# Designing an antibody Fv against a DUF2007 domain-containing protein

The target is a DUF2007 domain-containing protein: MNEKEKETVRVYTGPAMIVKGLVARLNEIGISPVERNDNESSIQAGFTAGVPGQIMLYVRQDEMVKAKPVIDEYLEQIGE

The starting Fv, numbered sequentially along each chain: VH: QVQLVQSGAEVKKPGSSVKVSCKASGYTFSSYIMHWVRQAPGQGLEWMGWIQALLGLTQYNEKFKGRVTITADKSTSTAYMELSSLRSEDTAVYYCARKERRTRYWGQGTTVTVSS VL: DIQMTQSPSSLSASVGDRVTITCKASQNIFDYFAWYQQKPGKAPKSLISSATRLASGVPSRFSGSGSGTDFTLTISSLQPEDFATYFCQQSKNGLLTFGQGTKVEIK

Predicted starting complex, target first:
């Protein structure tokens, strides 16, 4: 029951504007990451004050070797 | 070699607008984020915003929202910062900057003087 | 908004002195933090990124420490070329804020 290479791994959580730029950069190297809206989870729970503007970004485990350098470079450009 | 060359100094009247250019060379312009930072005489650094040229994505310092517009022209590898409704407090040196490999590269600065 | 407060605003020191400058963030910024040096009439120059990592060509007498809210720049033995103004900068969530600066002057 081991599909580890197909499992998704969260690689970033942050503002939609940064996520949108990361998705575009990953698409350039053939990676289609998955986005999850943290605010939608909070709203659906109906109880927790939301963490506004947070988007979680996931790639497959077997994409990490290619994806990680691209993510790190983009975040460095922003200021990190 | 990365170079950021900015447009020349400007003298402006209150209420007008200024548009500063920053022409980039030595890298793939659309692949990088360009920041704009200003510094009033004798004062500290103040971040204005950034643009990601690939998609035209921008973020602004809330202080300037409504007065600042940052754009990019990929065909000329040039970023622009336009500040409207100028006041004397907007007198400053305006810099473009980008970061690569833990080093931020800066343009030479553009002096904007706002006086009556 | 995340505010960055530098201390001190200025200091006087002699060549060879150990100099410490601090910066405090108004909330947790993890290590999304940098130090810059600026000399009069020049654009700022990178010193340290990610709180502790020296930029290319920066002498080893410069070091950075801290994480979260409290950050420190140390110059272990001040040199004549180190008389300048130093700025901290946070970049959490892609929104940048600079500290007000610390001017290091010759005593």
């Amino acid at each position: 029951m081991n599909e580890k290479e197909k499992e998704t791994v969260r690689v970033y959580t942050g503002p939609a504007m940064i996520v949108k730029g990361l998705v575009a950069r990953l698409n350039e190297i053939g990676i289609s990451p998955v986005e999850r809206n943290d605010n939608e989870s909070s709203i659906q729970a109906g109880f927790t004050a939301g963490v506004p503007g947070q988007i979680m970004l996931y790639v497959r485990q077997d994409e990490m070797v290619k994806a990680k350098p691209v993510i790190d470079e983009y975040l460095e450009q922003i200021g990190e | 070699q990365v170079q950021l060359v900015q447009s020349g100094a400007e003298v402006k009247k209150p209420g007008s607008s200024v548009k500063v250019s920053c022409k980039a060379s030595g890298y793939t312009f659309s692949s990088y984020i360009m920041h704009w930072v200003r510094q009033a005489p004798g004062q500290g650094l103040e971040w204005m915003g950034w643009i990601q040229a690939l998609l035209g994505l921008t973020q602004y310092n809330e202080k300037f929202k409504g007065r600042v517009t940052i754009t990019a022209d990929k065909s000329t590898s040039t970023a622009y910062m336009e500040l409207s409704s100028l006041r004397s407090e907007d007198t400053a040196v305006y810099y473009c900057a980008r970061k690569e490999r833990r080093t931020r590269y800066w343009g030479q600065g553009t002096t904007v003087t706002v006086s009556s | 908004d995340i505010q960055m407060t530098q201390s001190p605003s200025s200091l006087s020191a002699s060549v060879g002195d150990r100099v410490t400058i601090t910066c405090k963030a108004s909330q947790n910024i993890f290590d999304y933090f940098a130090w810059y040096q600026q000399k009069p009439g020049k654009a700022p120059k990178s010193l340290i990124s990610s709180a502790t990592r020296l930029a290319s060509g920066v002498p080893s007498r410069f070091s950075g420490s801290g994480s979260g809210t409290d950050f420190t720049l140390t110059i272990s033995s001040l040199q004549p070329e180190d008389f300048a103004t130093y700025f901290c900068q946070q970049s959490k969530n892609g929104l940048l804020t600079f500290g007000q600066g610390t001017k290091v002057e010759i005593k």

Every structure and binding outcome here is a computed prediction, not a measurement.

## 1. VH S31F + VL Y32F

Problem: VH S31 makes backbone hydrogen bonds to target R25 and Q77, and VL Y32 rests against target E80. Would you expect VH S31F + VL Y32F to improve or spoil binding?

Solution: In the prediction it does neither, so the starting design stays. VH F31 lies against target R25 and keeps only the Q77 bond, while VL F32 still meets target E80. New packing appears nearby, but VH E100 approaches target E73, and their like charges may offset it.

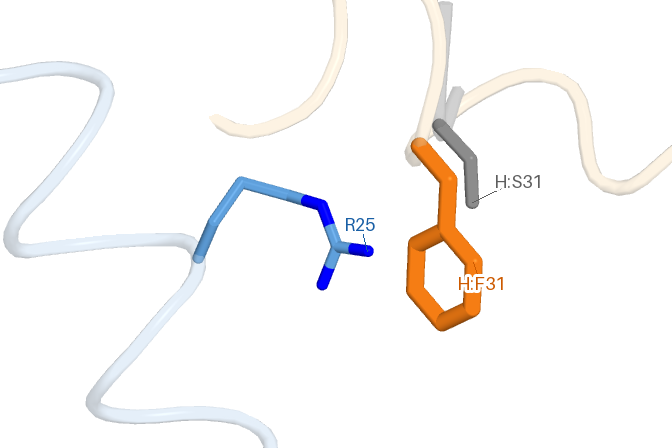
VH S31F beside target R25, with the old side chain gray, the new one orange and the target blue. In every panel, a dashed line is a polar contact in that particular model; a bond that most other predictions lack is treated as absent in the text.

## 2. VH S31N

Problem: VH S31 bonds to target R25 and Q77 through its backbone. Can VH S31N out-bind the best design so far?

Solution: No, it is predicted to tie and is set aside. VH N31 keeps only the bond to target R25. Meanwhile VH R104 replaces VL Y32 against target E80.

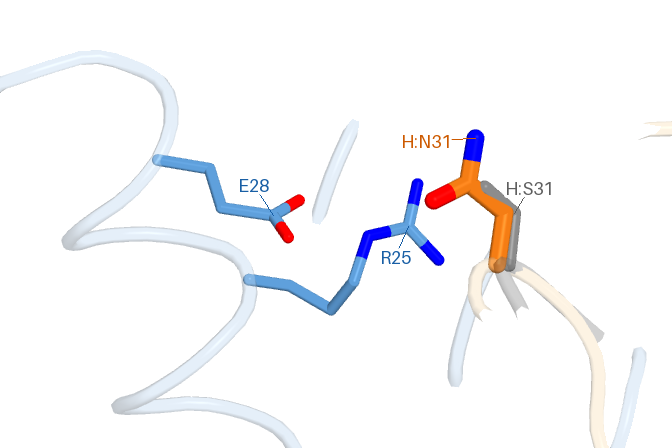
VH S31N with target R25 and E28.

## 3. VH I33S + VH W50T

Problem: VH I33 nestles among target Y74, Q77 and I78, and VH W50 covers target I18 and I78. Does VH I33S + VH W50T make a better binder?

Solution: No, the prediction is a far worse one. No reliable complex emerges. Two small polar side chains probably leave this largely hydrophobic patch uncovered, though their effects cannot be separated.

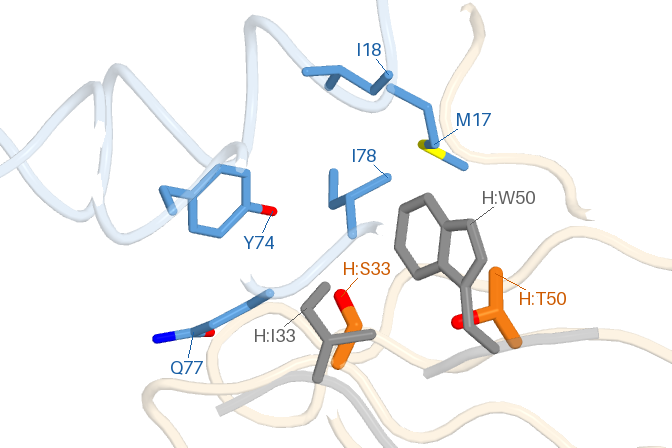
VH I33S + VH W50T overlaid on the earlier pose, with target M17, I18, Y74, Q77 and I78.

## 4. VH Y32A + VH L57W

Problem: VH Y32 touches target Q77, and VH L57 lies against target M17 and K20. How does VH Y32A + VH L57W affect the thermodynamic favorability of binding?

Solution: Predicted favorability drops sharply, and the Fv's placement becomes uncertain. Tryptophan may be too bulky for the leucine's space, but the alanine could also contribute.

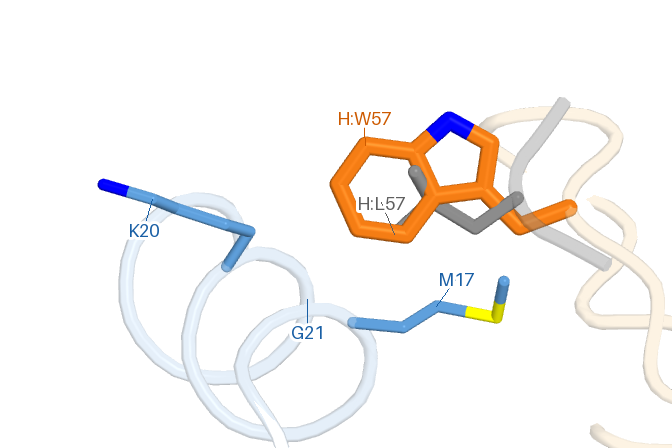
VH L57W with target M17, K20 and G21.

## 5. VH I33E + VH R101V

Problem: VH I33 contacts target Y74, Q77 and I78, and the VH R101 backbone bonds to target E76. Does VH I33E + VH R101V lose affinity?

Solution: Yes, much predicted affinity is lost, with no dependable structure to inspect. Burying a carboxylate against hydrophobic residues is a plausible cost, although the valine may share responsibility.

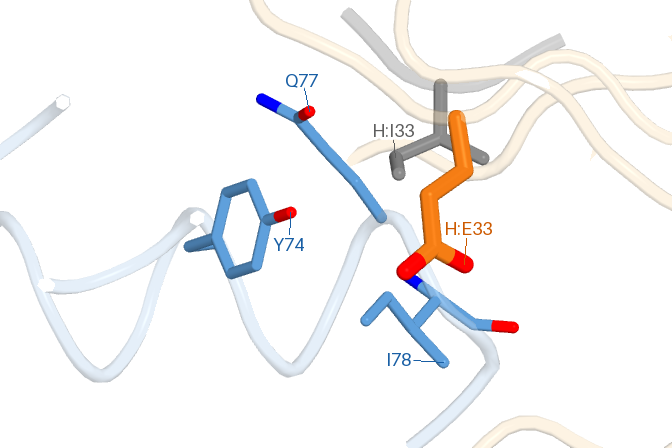
VH I33E overlaid on the earlier pose, with target Y74, Q77 and I78.

## 6. VH I33A + VL S91N

Problem: VH I33 fills the space beside target Y74, Q77 and I78, while VL S91 hydrogen-bonds to the backbone of target G79. Does VH I33A + VL S91N enhance binding?

Solution: No, it reduces predicted binding and leaves the contacts unresolved. Alanine may underfill its site, asparagine may crowd the target backbone, or both.

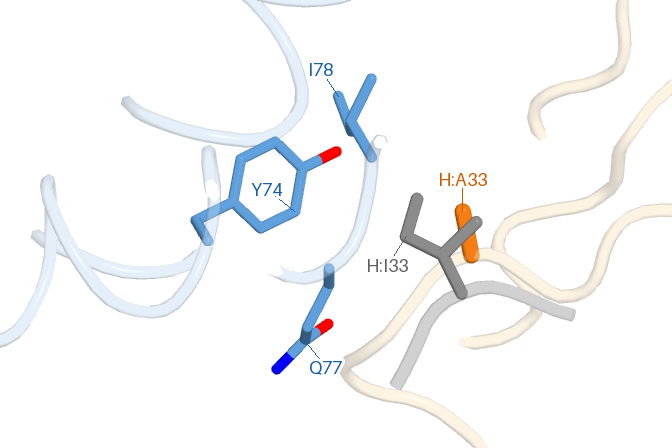
VH I33A overlaid on the earlier pose, with target Y74, Q77 and I78.

## 7. VH R101T

Problem: VH R101 makes a backbone hydrogen bond to target E76. Does VH R101T tend to improve or spoil binding?

Solution: It seems to do neither in the model, so arginine stays. VH T101 only grazes target E76, suggesting that this bond is dispensable.

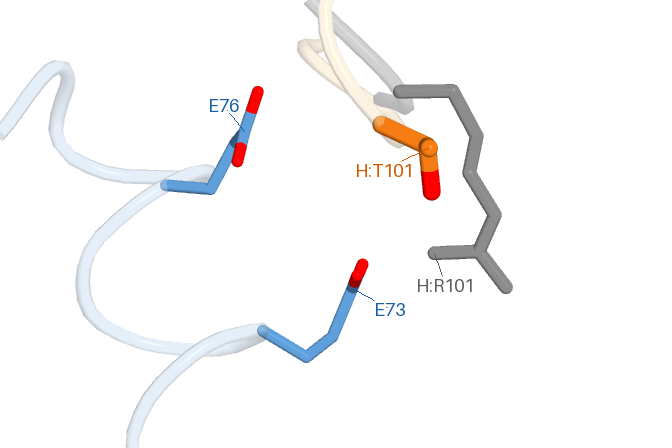
VH R101T with target E73 and E76.

## 8. VH I33K

Problem: VH I33 sits against target Y74, Q77 and I78. Can VH I33K out-bind the best design so far?

Solution: No, it is predicted to fall far short, with no convincing binding arrangement. This mutation isolates the position, and the likely lesson is that a long, charged side chain cannot replace compact hydrophobic packing.

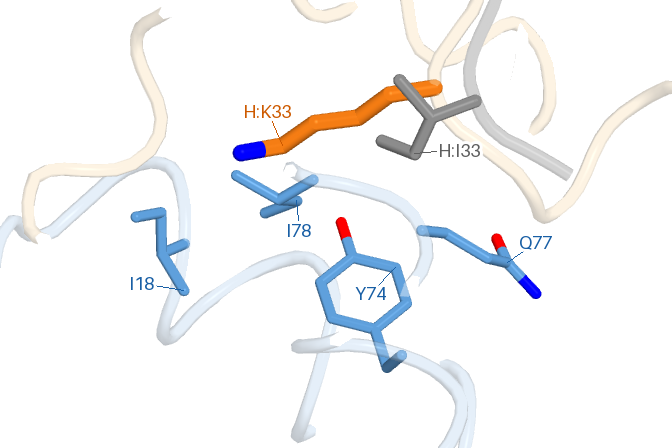
VH I33K overlaid on the earlier pose, with target I18, Y74, Q77 and I78.

## 9. VH T58L

Problem: VH T58 only brushes target M17. Does VH T58L make a better binder?

Solution: No, predicted binding is about the same, and threonine stays. Leucine hardly reaches target M17 either, so its hydrophobic surface probably goes unused. VH Q52 loses contact with target Y74 at no evident cost.

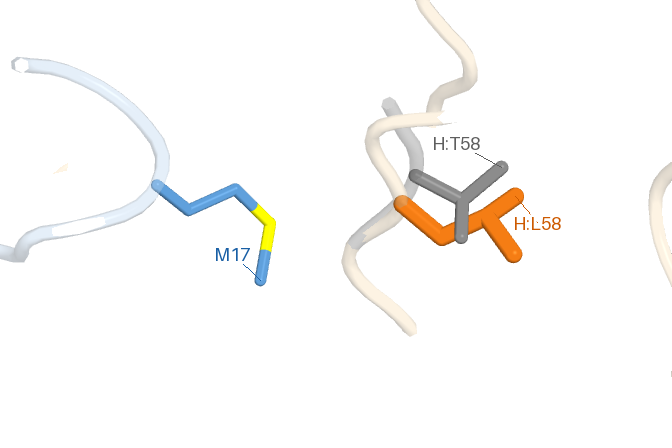
VH T58L with target M17.

## 10. VH R102S

Problem: The VH R102 backbone hydrogen-bonds to target E76. What does VH R102S do to the favorability of binding?

Solution: Computed favorability is essentially unaffected, and the mutation is not kept. Serine makes the same bond, presumably because a backbone contact asks little of the side chain.

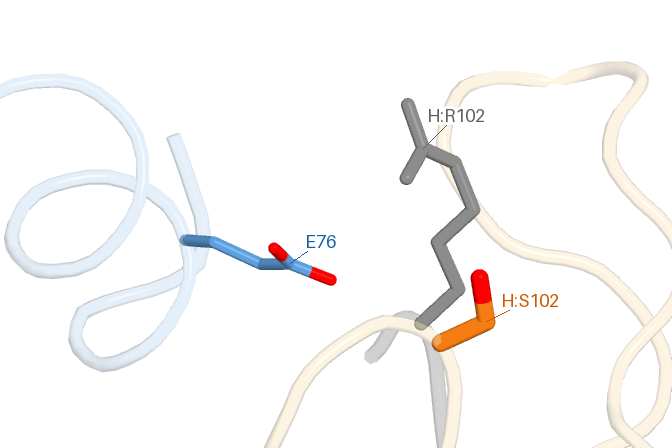
VH R102S with target E76.

## 11. VL S50D

Problem: VL S50 makes glancing contact with target E80. Does the VL S50D variant lose affinity?

Solution: Yes, the predicted loss is large. The complex cannot be placed reliably, but repulsion between the new aspartate and target E80 is a reasonable inference.

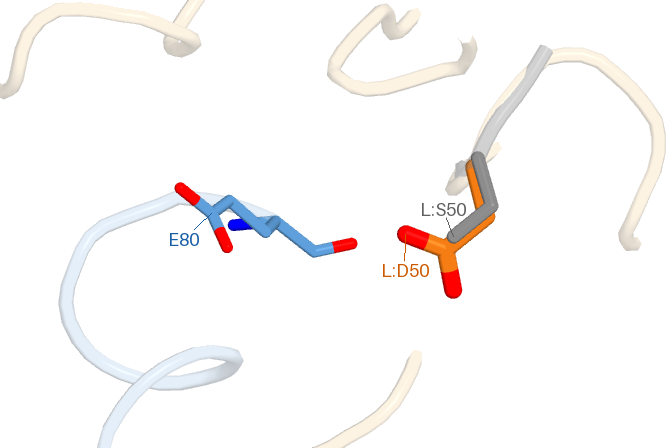
VL S50D overlaid on the earlier pose, with target E80.

## 12. VH Y32R + VH Q59E

Problem: VH Y32 leans on target Q77, and VH Q59 skims target M17. Does VH Y32R + VH Q59E enhance binding?

Solution: No, modelled binding weakens, and the geometry is uncertain. Arginine might repel target R25, or glutamate might suit the nonpolar target M17 poorly.

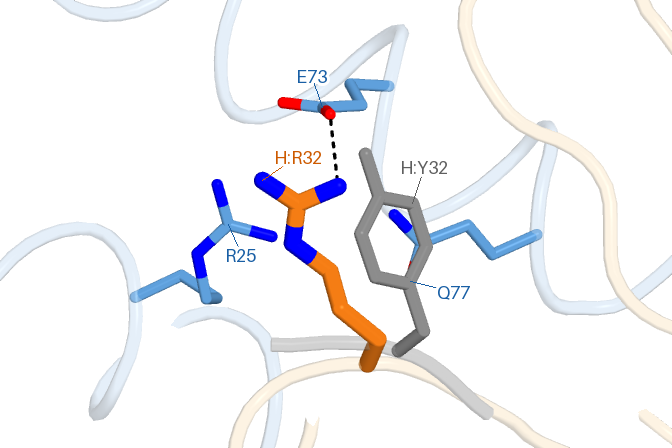
VH Y32R with target R25, E73 and Q77.

## 13. VH Y32S + VL S50G

Problem: VH Y32 leans on target Q77, and VL S50 skims target E80. Would you expect VH Y32S + VL S50G to improve or spoil binding?

Solution: It improves predicted binding and becomes the best design so far. VH S32 scarcely reaches target Q77, and VL G50 has no lasting contact. The gains lie elsewhere: VH S31 packs against target R25, and VH L54 against target A24 and E28. Smaller side chains may let the loops settle closer, though neither mutation can be credited alone.

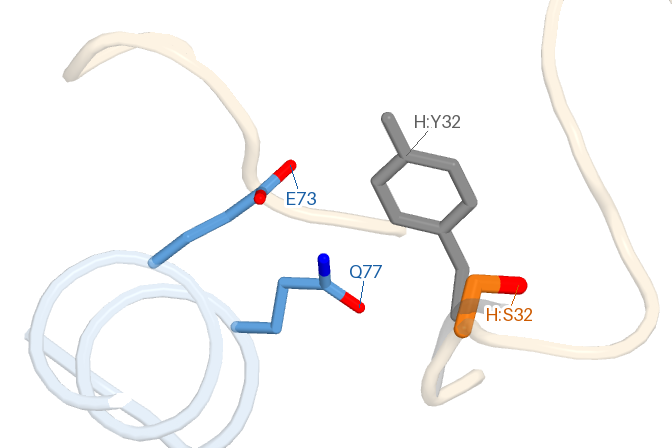
VH Y32S with target E73 and Q77.

## 14. VH R104M + VL S91D

Problem: VH R104 has no consistent target contact, while VL S91 touches target G79 and bonds to its backbone. Can VH R104M + VL S91D out-bind the best design so far?

Solution: No, it falls far short in the prediction, which yields no trustworthy complex. Both mutations make the Fv more negative, probably a poor match for target E76 and E80.

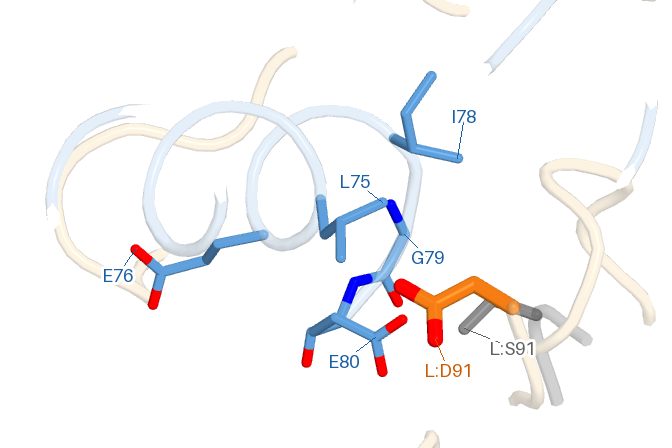
VL S91D overlaid on the earlier pose, with target L75, E76, I78, G79 and E80.

## 15. VH L54V + VL L96E

Problem: VH L54 lies across target A24, R25 and E28, and VL L96 grazes target I78. Does VH L54V + VL L96E make a better binder?

Solution: No, it is predicted to be no different, and both leucines stay. Valine keeps the same partners, and glutamate remains marginal to target I78, perhaps explaining why its charge is tolerated. VH K99 loses its packing against target E76.

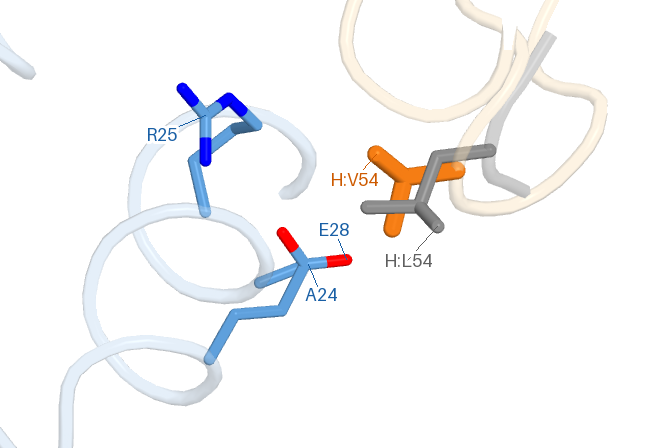
VH L54V with target A24, R25 and E28.

## 16. VH T58R

Problem: VH T58 scarcely meets target M17. How does VH T58R affect the favorability of binding?

Solution: Predicted favorability goes down. Arginine also hardly touches target M17, so the effect appears indirect. VL S91 gains a bond to the backbone of target E80, but VH S31, Q52 and L54 lose packing against target R25, Y74 and A24, respectively.

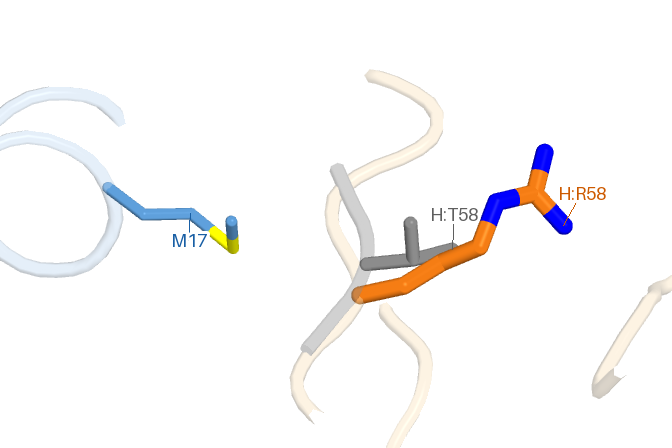
VH T58R with target M17.

## 17. VH S31R + VH I33V

Problem: VH S31 now rests against target R25, and VH I33 against target Y74, Q77 and I78. Does VH S31R + VH I33V lose affinity?

Solution: No, it gains predicted affinity and becomes the best design so far. VH R31 keeps the packing, adds a backbone bond to target R25 and forms a salt bridge with target E28. Valine, also branched and hydrophobic, preserves isoleucine's contacts, including the backbone bond to target Q77. The salt bridge, which neither phenylalanine nor asparagine offers, may explain the gain, but neither mutation is tested alone.

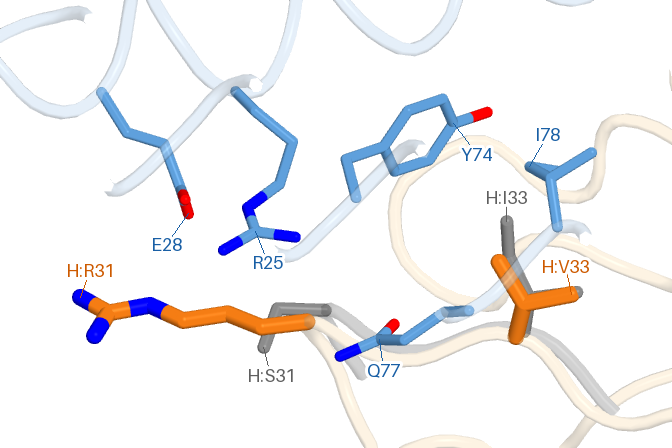
VH S31R + VH I33V with target R25, E28, Y74, Q77 and I78.

## 18. VH Q52D

Problem: VH Q52 sits against target Y74. Does VH Q52D enhance binding?

Solution: Yes, it enhances predicted binding and is kept. Aspartate retains that packing, hydrogen-bonds to target Y74 and forms a salt bridge with target R25, while VH W50 gains contact with target M17. These gains apparently outweigh losing VH L54's packing against target A24 and E28, and VL N93's backbone bond to target E80.

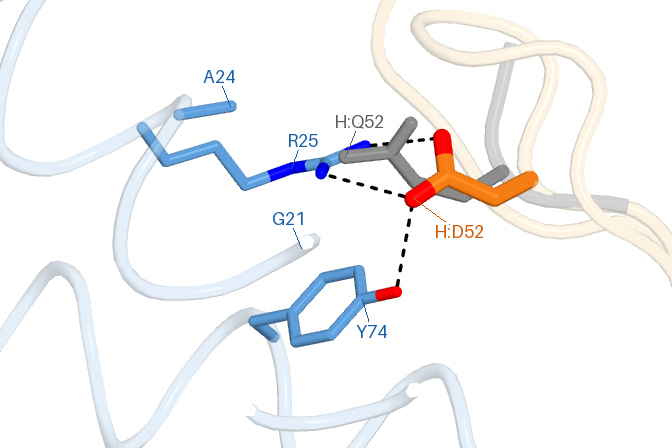
VH Q52D with target G21, A24, R25 and Y74.

## The final design and what the target wants

The best design overall carries VH S31R + VH Y32S + VH I33V + VH Q52D + VL S50G. It is predicted to bind far better than the start, with a confidently modelled interface.

Its sequence: VH: QVQLVQSGAEVKKPGSSVKVSCKASGYTFSRSVMHWVRQAPGQGLEWMGWIDALLGLTQYNEKFKGRVTITADKSTSTAYMELSSLRSEDTAVYYCARKERRTRYWGQGTTVTVSS VL: DIQMTQSPSSLSASVGDRVTITCKASQNIFDYFAWYQQKPGKAPKSLISGATRLASGVPSRFSGSGSGTDFTLTISSLQPEDFATYFCQQSKNGLLTFGQGTKVEIK

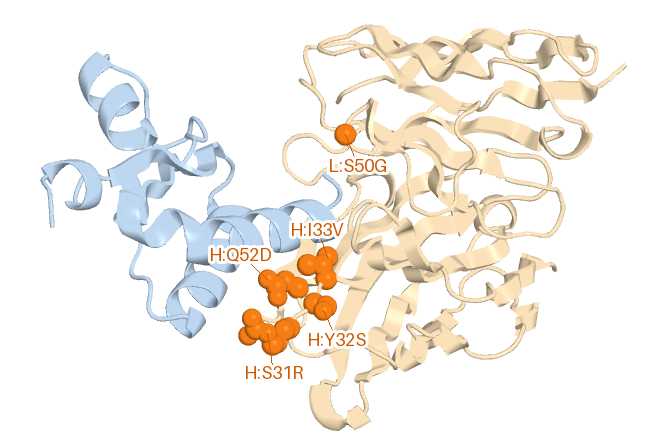
The final complex, with the target pale blue, the binder pale orange and the mutated side chains as orange spheres.

The predictions favor a hydrophobic center: a compact, branched residue at VH 33 against target Y74, Q77 and I78, with VH W50 over target M17 and I78. VH L55 and L57 extend the packing along target M17, K20 and A24. Beside this center they favor matched charges, with aspartate at VH 52 facing target R25 and arginine at VH 31 facing target E28.

Hydrogen bonds from VH H35, VL S91 and the backbone of VH 101 and 102 hold the target's E76 to G79 stretch, and those last two positions each tolerate a small polar replacement. Small residues at VH 32 and VL 50 are favored as a pair.

The predictions argue most directly against lysine at VH 33, arginine at VH 58 and aspartate at VL 50, near target E80. With less certainty, because the mutations come in pairs, they also discourage tiny or acidic residues at VH 33, a small one at VH 50, a bulky one at VH 57, and asparagine or aspartate at VL 91.